Biochemist: The target chain ends in an exposed-looking residue, an aspartate, right at the antibody's site. The target is a STAS domain-containing protein from Dactylosporangium, and the binder is an antibody Fv.

Target sequence: MGSDLTADREVTRGGPGPVRVTVRLRGLVDLGTQPILERALDEALAVRDVGEIEVDLSGLTLLDSTGIATILHAYRRGATRHIRVRAHGSTGMVHRVLDITGVLAVLTAED

Starting design: VH: EVQLEESGGGLVTPGGSLRLSCAASGYSISSYPMSWVRQTPEKRLEWVAFIWPVDGISSYPDTVKGRFTISRDDAKNTLYLQMSSLQSEDTAMYYCTRRRLEGGDYWGRGTTLTVSS VL: QAVVTQESALTTSPGETVTLTCRSSTGAITTDNGVNWVQEKPDHLFTGLIGATNRRSAGVPVRFSGSLIGGKAALTITGAQTEDEAIYFCALQYDDIEVFGGGTKLTVL

Modelled complex:
């Protein structure tokens, strides 16, 4: 089997809003798969004219502390460049961990 | 509706200390980055402190680094600026702000600090 | 350190289009500088008009627009009104540092 994490990118252009990149995650994020997540977020931040990044967490079954730190780092890098990084679709333990850490509130905040 | 209200300004002698407060309403400060900005008597605006949500990573310009500390109390929904070793150049109206991605910042009404002998 | 420069004063008339500019001493302004435009009215009333170069705040009139032109940031007021008389500041982000311009006093006669 390949990686325990897959990340698929979709770029949406041409609407009235800013360029949006959706990063769809499936599987688990831990120390071993963190580089895949980091690369996917770095590539999303590098999309020309990107103004929004939406991380779809609905396919995740695990998100550990290294994964949370990776997402929060992307949020801060995006914010410094005026790129809105958001997330949705978390369930189960992934949702609870994001909620308890306060990261969920940041990634779902309306600006 | 988002509102920011600063307080705690006053008259301080050089070398003194003072803590400013910013009471936020209409949102939770734990979810947003926030800043302090001051306007000098010469009408110049200067950024003086910034704090990230969650881990509270903070940043400061060299002019205040080591003397000013930004912090927050999420339970009171209040942002703070602790200032020490105050100098005459710190005399200003101090504002708290909340950064937005879709538009300009929210600003408070300000509180005045005067550092004078 | 970077110096951000604005016109000290401009005069316009109701209905006219006026453009305020903001220049960086370090070179051309880009979207990475996330230009903010702030309006100051009496008594110390600050309103964030534009963030991220061209994103207008909810409730700000559509006559205000932000752009990058010729390596400078610009705030354009299309059809200026008397209530637009104010001081306008731009702010530029350089990594984790924010630097404000000196402000432009706009008079509408």
């Amino acid at each position: 089997m390949g990686s325990d994490l897959t990340a698929d990118r979709e770029v949406t252009r041409g609407g009235p809003g800013p360029v949006r990149v959706t990063v769809r995650l499936r599987g688990l994020v831990d120390l071993g798969t963190q580089p895949i997540l980091e690369r996917a977020l770095d590539e999303a931040l590098a999309v020309r004219d990107v103004g929004e990044i939406e991380v779809d967490l609905s396919g995740l079954t695990l998100l550990d502390s290294t994964g949370i730190a990776t997402i929060l780092h992307a949020y801060r890098r995006g914010a410094t460049r005026h790129i809105r990084v958001r997330a949705h679709g978390s369930t189960g333990m992934v949702h609870r961990v994001l909620d308890i850490t306060g990261v969920l509130a940041v990634l779902t905040a309306e600006d | 509706e988002v509102q920011l209200e600063e307080s705690g300004g006053g008259l301080v002698t050089p070398g003194g200390s003072l803590r400013l407060s910013c009471a936020a309403s209409g949102y939770s400060i734990s979810s947003y980055p926030m800043s302090w900005v001051r306007q000098t008597p010469e009408k110049r605006l200067e950024w003086v402190a910034f704090i990230w949500p969650v881990d509270g990573i903070s940043s400061y310009p060299d002019t205040v680094k080591g003397r000013f500390t930004i912090s927050r109390d999420d339970a009171k929904n209040t942002l703070y600026l602790q200032m020490s070793s105050l100098q005459s150049e710190d005399t200003a109206m101090y504002y708290c702000t909340r950064r937005r991605l879709e538009g300009g910042d929210y600003w408070g009404r300000g509180t005045t600090l005067t550092v004078s002998s | 350190q970077a110096v951000v420069t604005q016109e000290s004063a401009l005069t316009t008339s109701p209905g006219e289009t006026v453009t305020l500019t903001c220049r960086s001493s370090t070179g051309a302004i880009t979207t990475d500088n996330g230009v903010n435009w702030v309006q100051e009215k009496p008594d110390h009333l600050f309103t964030g008009l534009i963030g991220a170069t061209n994103r207008r705040s909810a409730g700000v009139p559509v006559r205000f627009s932000g752009s990058l032109i010729g390596g400078k940031a610009a705030l354009t007021i299309t059809g200026a009104q008397t209530e637009d008389e104010a001081i306008y500041f731009c702010a530029l982000q350089y990594d984790d540092i924010e630097v404000f311009g000196g402000g432009t006093k706009l008079t509408v006669l």

What holds that aspartate?

Structural biologist: Heavy CDR-H3 gathers around it, with heavy Arg98 making a salt bridge to this target Asp111. CDR-H2 lies against the helix carrying target Tyr75 and Arg76, while the light chain meets target Arg81 and His82. All structures and outcomes here are computed, with no measured affinity behind them. Numbering runs sequentially along each chain. Antibody residues are marked heavy or light, and unmarked ones belong to the target.

Biochemist: What does light Ala52Leu do?

Structural biologist: It is predicted to diminish binding, so the starting design remains the baseline. The larger CDR-L2 side chain still rests on His82 and finds no new partner. Light Asp32 gains a backbone hydrogen bond to His82, but heavy Arg100 loses Asp111, suggesting that the bulk shifts the fit.

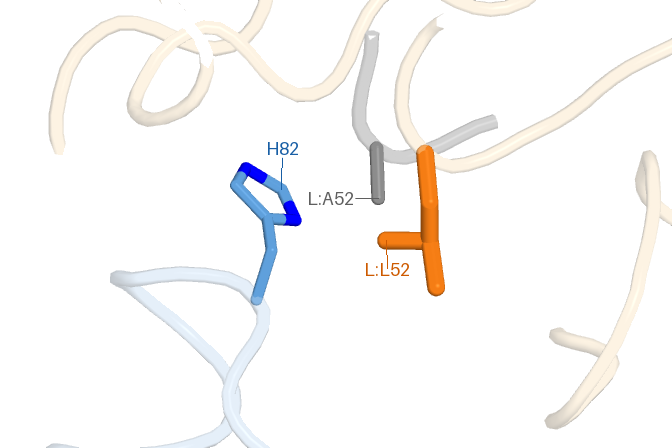
Light Ala52Leu beside target His82, with the old side chain gray, the new one orange and target residues blue. These views use one predicted model apiece and draw its polar contacts as dashes; a bond that most other predictions lack is treated as absent in the text.

Biochemist: And heavy Trp52Tyr, in CDR-H2?

Structural biologist: Predicted binding is stronger, and this becomes the baseline. Tryptophan lay against Tyr75, Arg76 and Ala79. Tyrosine gives up Tyr75 but hydrogen-bonds to the Arg76 backbone, and heavy Ile57 now reaches Arg76 too. The smaller ring may let the loop settle better against the helix.

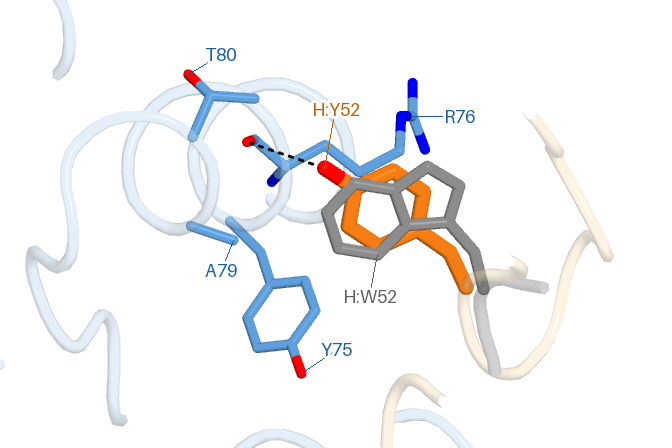
Heavy Trp52Tyr with target Tyr75, Arg76, Ala79 and Thr80.

Biochemist: How does heavy Glu102Ser with light Gln93Ser fare?

Structural biologist: The pair is predicted to be neutral and is not kept. Heavy Ser102 loses the salt bridge to Arg84 but retains the backbone hydrogen bond to Asp111. In CDR-L3, light Ser93 trades contact with Thr80 and His82 for a hydrogen bond to the Thr80 backbone. Heavy Arg98 also loses its salt bridge, so gains and losses may cancel.

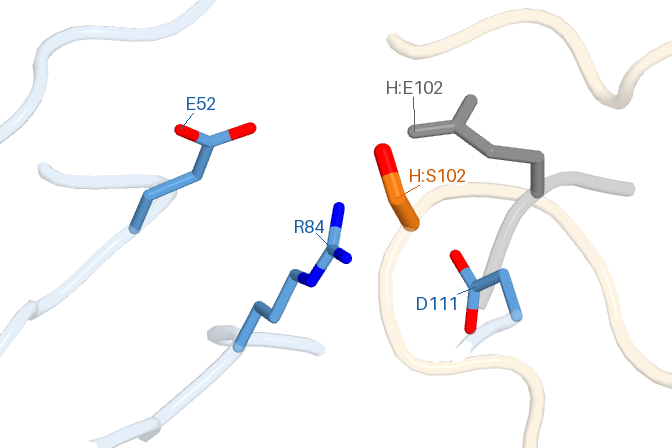
Heavy Glu102Ser with target Glu52, Arg84 and Asp111.

Biochemist: What about heavy Asp55His/Leu101Val?

Structural biologist: That variant ranks far lower. Histidine forfeits the salt bridge from heavy Asp55 to Arg76 and only grazes Leu72. The shorter heavy Val101 stays against Arg84 and Asp111, but loses Glu110 and the backbone hydrogen bond to Arg84. Either edit could be responsible.

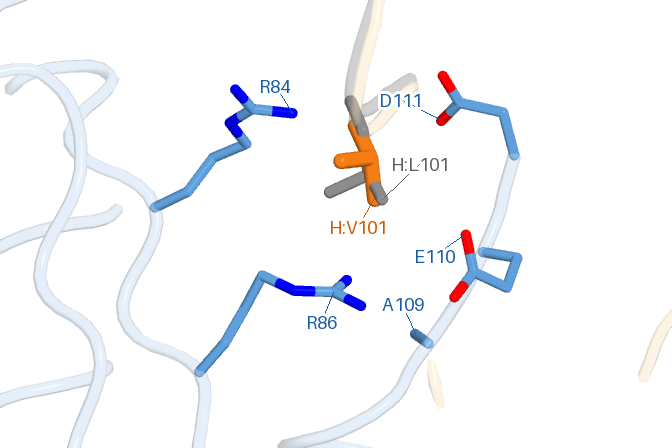
Heavy Leu101Val with target Arg84, Arg86, Ala109, Glu110 and Asp111.

Biochemist: Take heavy Tyr32Lys/Val54Leu.

Structural biologist: It is predicted to be deleterious. In CDR-H1, lysine keeps the hydrogen bond to the Glu110 backbone and adds a salt bridge to Asp111, but the ring's packing against Ala109 and Glu110 disappears. Heavy Leu54 adds Gly102 and Val106 to valine's partners, Leu72 and Val103. The new contacts may not repay the lost ring, though the edits cannot be separated.

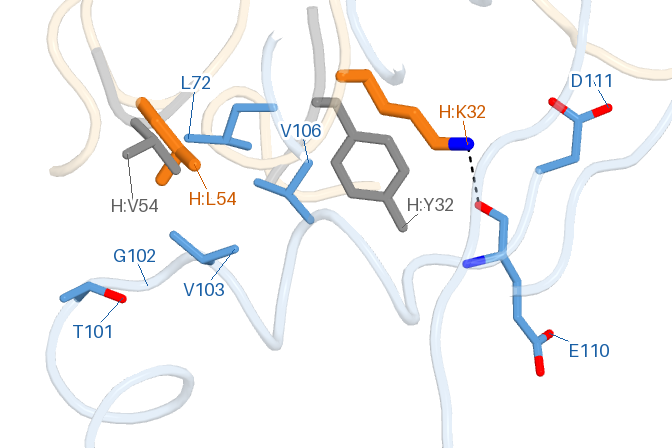
Heavy Val54Leu/Tyr32Lys with target Leu72, Thr101, Gly102, Val103, Val106, Glu110 and Asp111.

Biochemist: And heavy Glu102Leu alone?

Structural biologist: Predicted binding is essentially unchanged, and the baseline stays. Leucine lies against Arg84 instead of pairing with its charge, and the backbone still bonds to Asp111. Heavy Tyr52 loses its hydrogen bond to Arg76. Both that bond and the glutamate's salt bridge look dispensable.

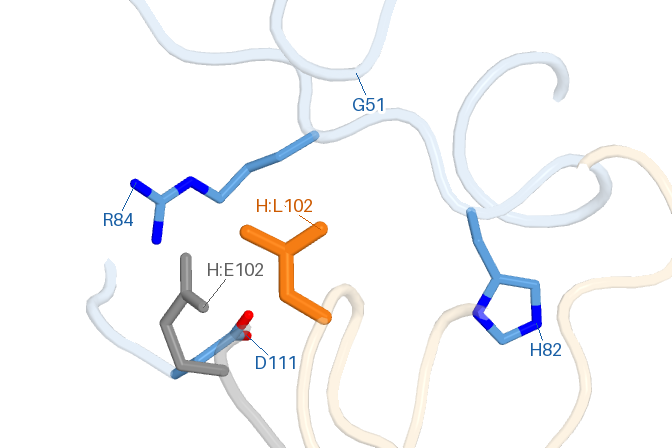
Heavy Glu102Leu with target Gly51, His82, Arg84 and Asp111, the old binder laid onto the new pose.

Biochemist: What happens with heavy Arg99Thr/Leu101Pro?

Structural biologist: Predicted binding is much weaker. Heavy Arg99 hydrogen-bonded to the Ala79 backbone, whereas threonine finds no lasting partner. Heavy Pro101 shifts to Ala79 and His82, abandoning Arg84 and Asp111, and heavy residues 98 and 102 lose their bonds to Asp111 as well. Proline lacks an amide hydrogen and restricts the backbone, so it may reshape CDR-H3, but the missing arginine could matter too.

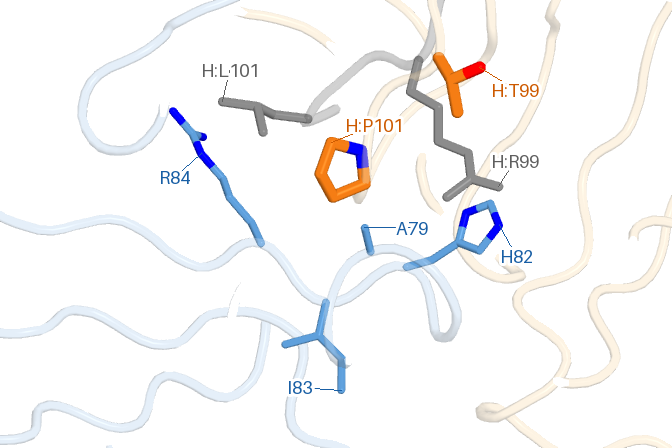
Heavy Leu101Pro/Arg99Thr with target Ala79, His82, Ile83 and Arg84, the old binder laid onto the new pose.

Biochemist: How about heavy Ser30Thr with light Gly34Gln?

Structural biologist: This ranks far below the baseline. Heavy Ser30 only brushed Val106, and light Gly34 only brushed His82. The variant cannot be placed reliably on the target, so no new contacts explain the result. A glutamine might crowd CDR-L1 where glycine left room, but that is conjecture.

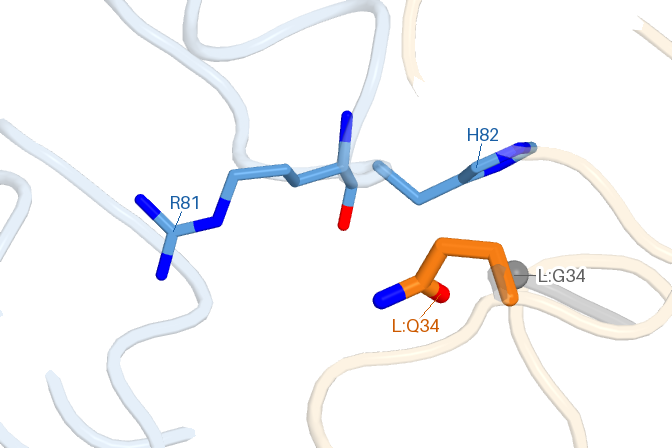
Light Gly34Gln with target Arg81 and His82, the variant laid onto the earlier design's pose.

Biochemist: Does light Gln93Asn change anything?

Structural biologist: It ranks about level, so glutamine stays. The shorter amide draws back from Thr80 and His82 until it just skims them. That packing seems to contribute little.

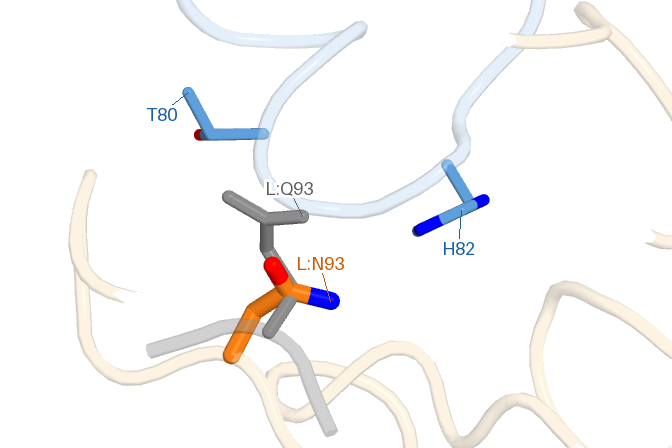
Light Gln93Asn with target Thr80 and His82.

Biochemist: And light Asp32Glu/Asp96Ser?

Structural biologist: Together they are predicted to diminish binding. Light Glu32 still touches Arg81 but loses the salt bridge, and light Ser96 gives up a faint contact with Thr80. Heavy Tyr52 and Glu102 also lose their bonds to Arg76 and Arg84. Glutamate's extra length may spoil the charge pairing, although that edit is not isolated.

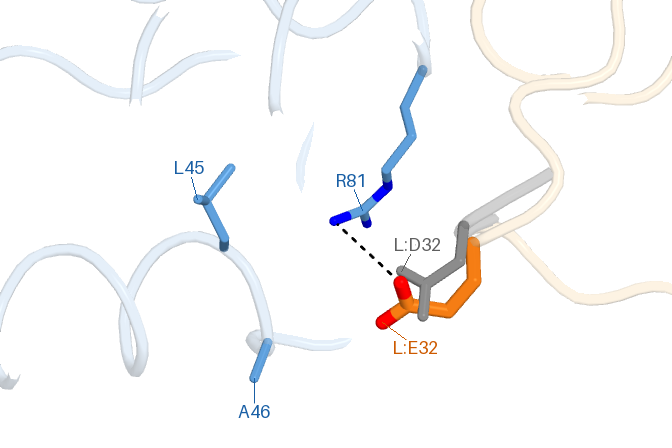
Light Asp32Glu with target Leu45, Ala46 and Arg81, the old binder laid onto the new pose.

Biochemist: What does light Arg55Leu do?

Structural biologist: It ranks lower. This CDR-L2 arginine rests on Pro18 and sits near the like charge of Arg84. Leucine removes that possible repulsion but makes no stable contact, so the lost reach may cost more than the charge did.

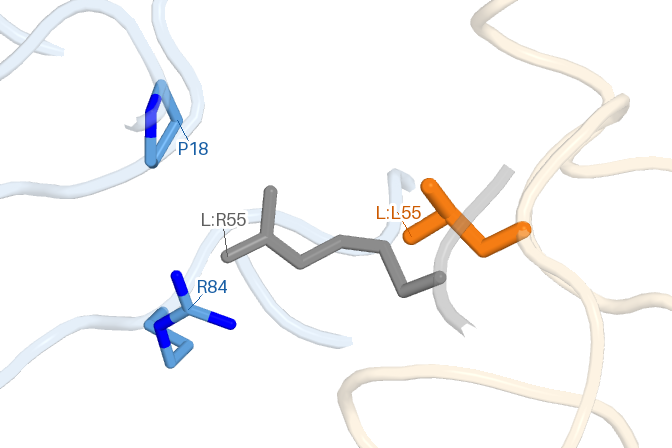
Light Arg55Leu with target Pro18 and Arg84.

Biochemist: What about heavy Leu101Met/Glu102Leu?

Structural biologist: This is predicted to boost binding, and both edits enter the baseline. Heavy Met101 reaches Ala79 and stays against Arg84, while giving up Glu110 and the backbone bond to Arg84. Heavy Leu102 replaces its salt bridge with packing against Pro18, Glu52 and Arg84. Both retain backbone bonds to Asp111, and heavy Arg98 switches from a salt bridge to bonding with that residue's backbone. Since heavy Glu102Leu alone is neutral, the gain probably comes from the flexible methionine or from the combination.

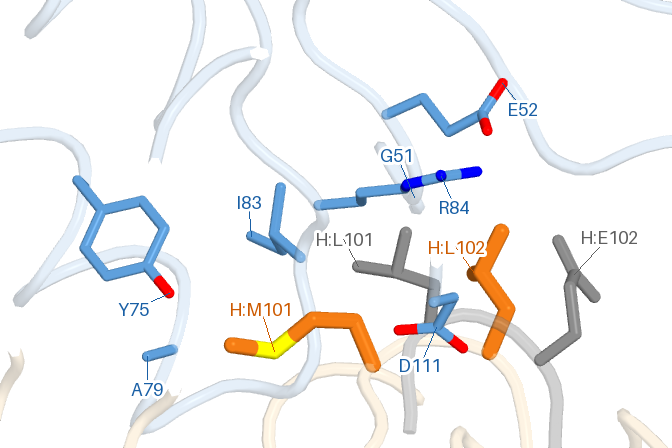
Heavy Leu101Met/Glu102Leu with target Gly51, Glu52, Tyr75, Ala79, Ile83, Arg84 and Asp111, the old binder laid onto the new pose.

Biochemist: How does heavy Pro53Tyr with light Arg55Val fare?

Structural biologist: It is predicted to be strongly deleterious. Proline fitted against Tyr75 and Val106, whereas tyrosine keeps only Val106, and neighboring heavy Val54 loses Val103. Light Val55 touches Pro18 but lacks the arginine's hold on the Pro16 backbone and Gly17. Either a distorted CDR-H2 or that lost hold could contribute.

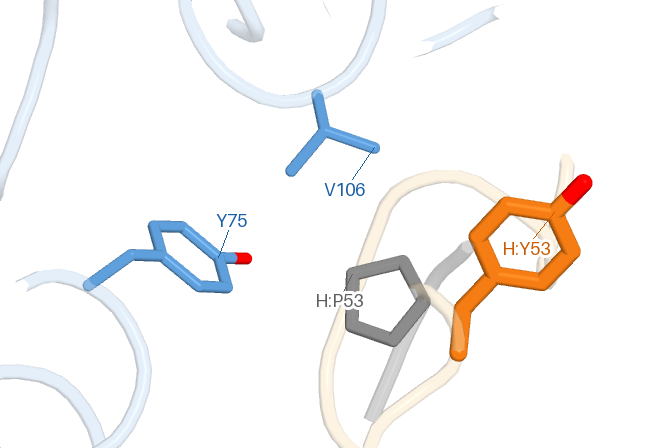
Heavy Pro53Tyr with target Tyr75 and Val106.

Biochemist: And heavy Ser31Leu/Gly103Ser?

Structural biologist: The pair is predicted to be beneficial and is carried forward. Heavy Ser31 made only glancing contacts, while leucine settles against Ala105 and Val106, a nonpolar surface that suits it. Heavy Ser103 lightly touches His82 and, like the glycine, Asp111. Heavy Met101 also gains Tyr75. The leucine offers the more visible explanation, but neither edit is tested alone.

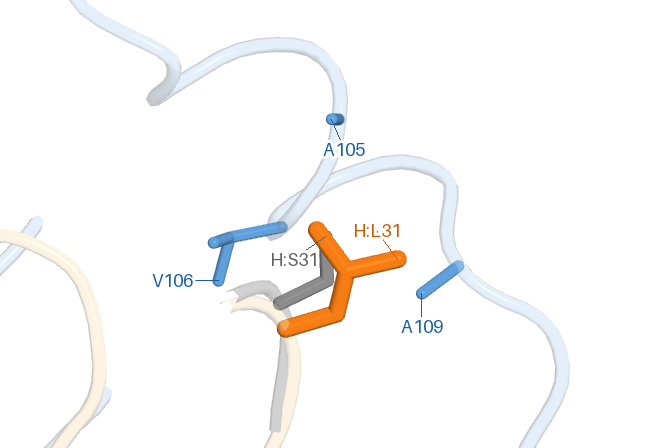
Heavy Ser31Leu with target Ala105, Val106 and Ala109.

Biochemist: What follows from heavy Arg99Leu/Arg100Lys?

Structural biologist: Predicted binding is far weaker. Heavy Leu99 cannot replace the arginine's hydrogen bonds to His82 and the Ala79 backbone, and loses touch with the target. Heavy Lys100 stays beside Asp111 but drops the backbone bond to His82. Contacts with Leu72, Tyr75 and Thr80 also fall away in the other heavy loops, suggesting that these arginines help position the whole interface.

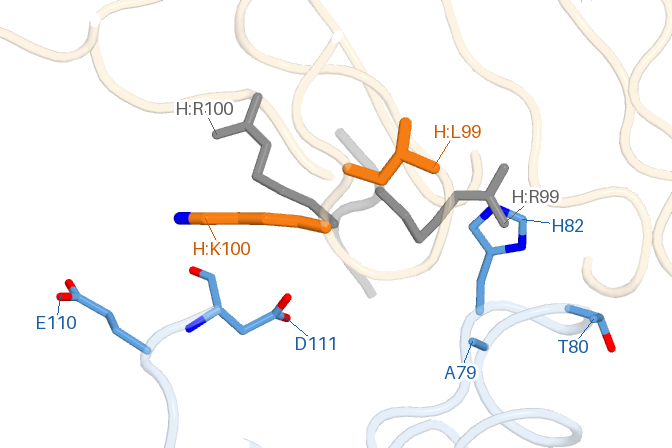
Heavy Arg100Lys/Arg99Leu with target Ala79, Thr80, His82, Glu110 and Asp111.

Biochemist: Take heavy Leu102Met with light Arg55Pro.

Structural biologist: The predicted effect is neutral, and neither is kept. Heavy Met102 exchanges Pro18 for Glu52 while retaining Arg84 and the backbone bond to Asp111. Light Pro55 loses Pro16 and Gly17, and light Thr31 and Asn36 lose hydrogen bonds to Asp49 and His82. The contacts do not explain why these losses are tolerated.

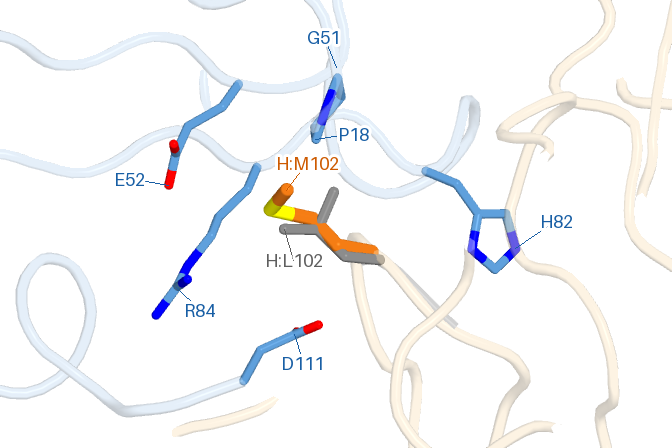
Heavy Leu102Met with target Pro18, Gly51, Glu52, His82, Arg84 and Asp111.

Biochemist: And light Arg55Val alone?

Structural biologist: Its predicted binding is weaker. Valine leaves Pro16 and Gly17 without finding another partner. Heavy Ser103 gains hydrogen bonds to Asp111, but heavy Arg99 loses its bond to Ala79. Arginine's reach appears useful, though the neutral proline variant suggests it is not indispensable.

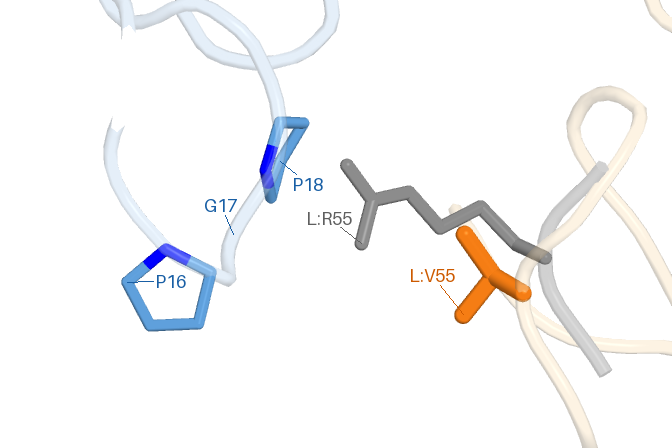
Light Arg55Val with target Pro16, Gly17 and Pro18.

Biochemist: Which design comes out best overall?

Structural biologist: The one carrying heavy Ser31Leu/Trp52Tyr/Leu101Met/Glu102Leu/Gly103Ser, with the light chain unchanged. It ranks far higher than the start, and its interface is predicted with confidence.

Final design: VH: EVQLEESGGGLVTPGGSLRLSCAASGYSISLYPMSWVRQTPEKRLEWVAFIYPVDGISSYPDTVKGRFTISRDDAKNTLYLQMSSLQSEDTAMYYCTRRRMLSGDYWGRGTTLTVSS VL: QAVVTQESALTTSPGETVTLTCRSSTGAITTDNGVNWVQEKPDHLFTGLIGATNRRSAGVPVRFSGSLIGGKAALTITGAQTEDEAIYFCALQYDDIEVFGGGTKLTVL

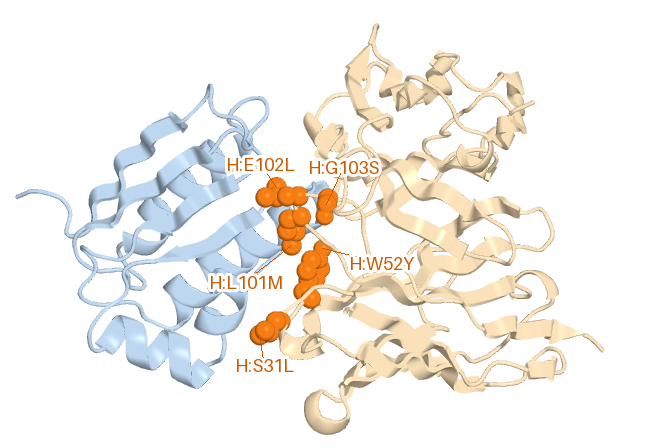
The whole final complex, with the target pale blue, the binder pale orange and side chains that differ from the start as orange spheres.

Biochemist: So what does this target want from a binder?

Structural biologist: The predictions favor a CDR-H3 that hydrogen-bonds to His82 and Asp111 through its backbone, with arginines at heavy 98 to 100 and a flexible, nonpolar methionine at heavy 101. Heavy 102 tolerates varied side chains, and in every case its backbone still bonds to Asp111.

Along the target's helices, they favor tyrosine at heavy 52 and compact proline and valine at heavy 53 and 54. With edits mostly paired, the evidence is less direct for leucine at heavy 31 against Ala105 and Val106, tyrosine at heavy 32, and aspartates at heavy 55 and light 32 facing Arg76 and Arg81. Arginine is preferred over leucine or valine at light 55.

The predictions argue against extra bulk at light 52 near His82 and, from paired edits, against enlarging light 34 or heavy 53, putting valine or proline at heavy 101, or replacing heavy Arg99. A new salt bridge is no guarantee of stronger predicted binding, and close packing with intact backbone bonds appears to serve this surface better.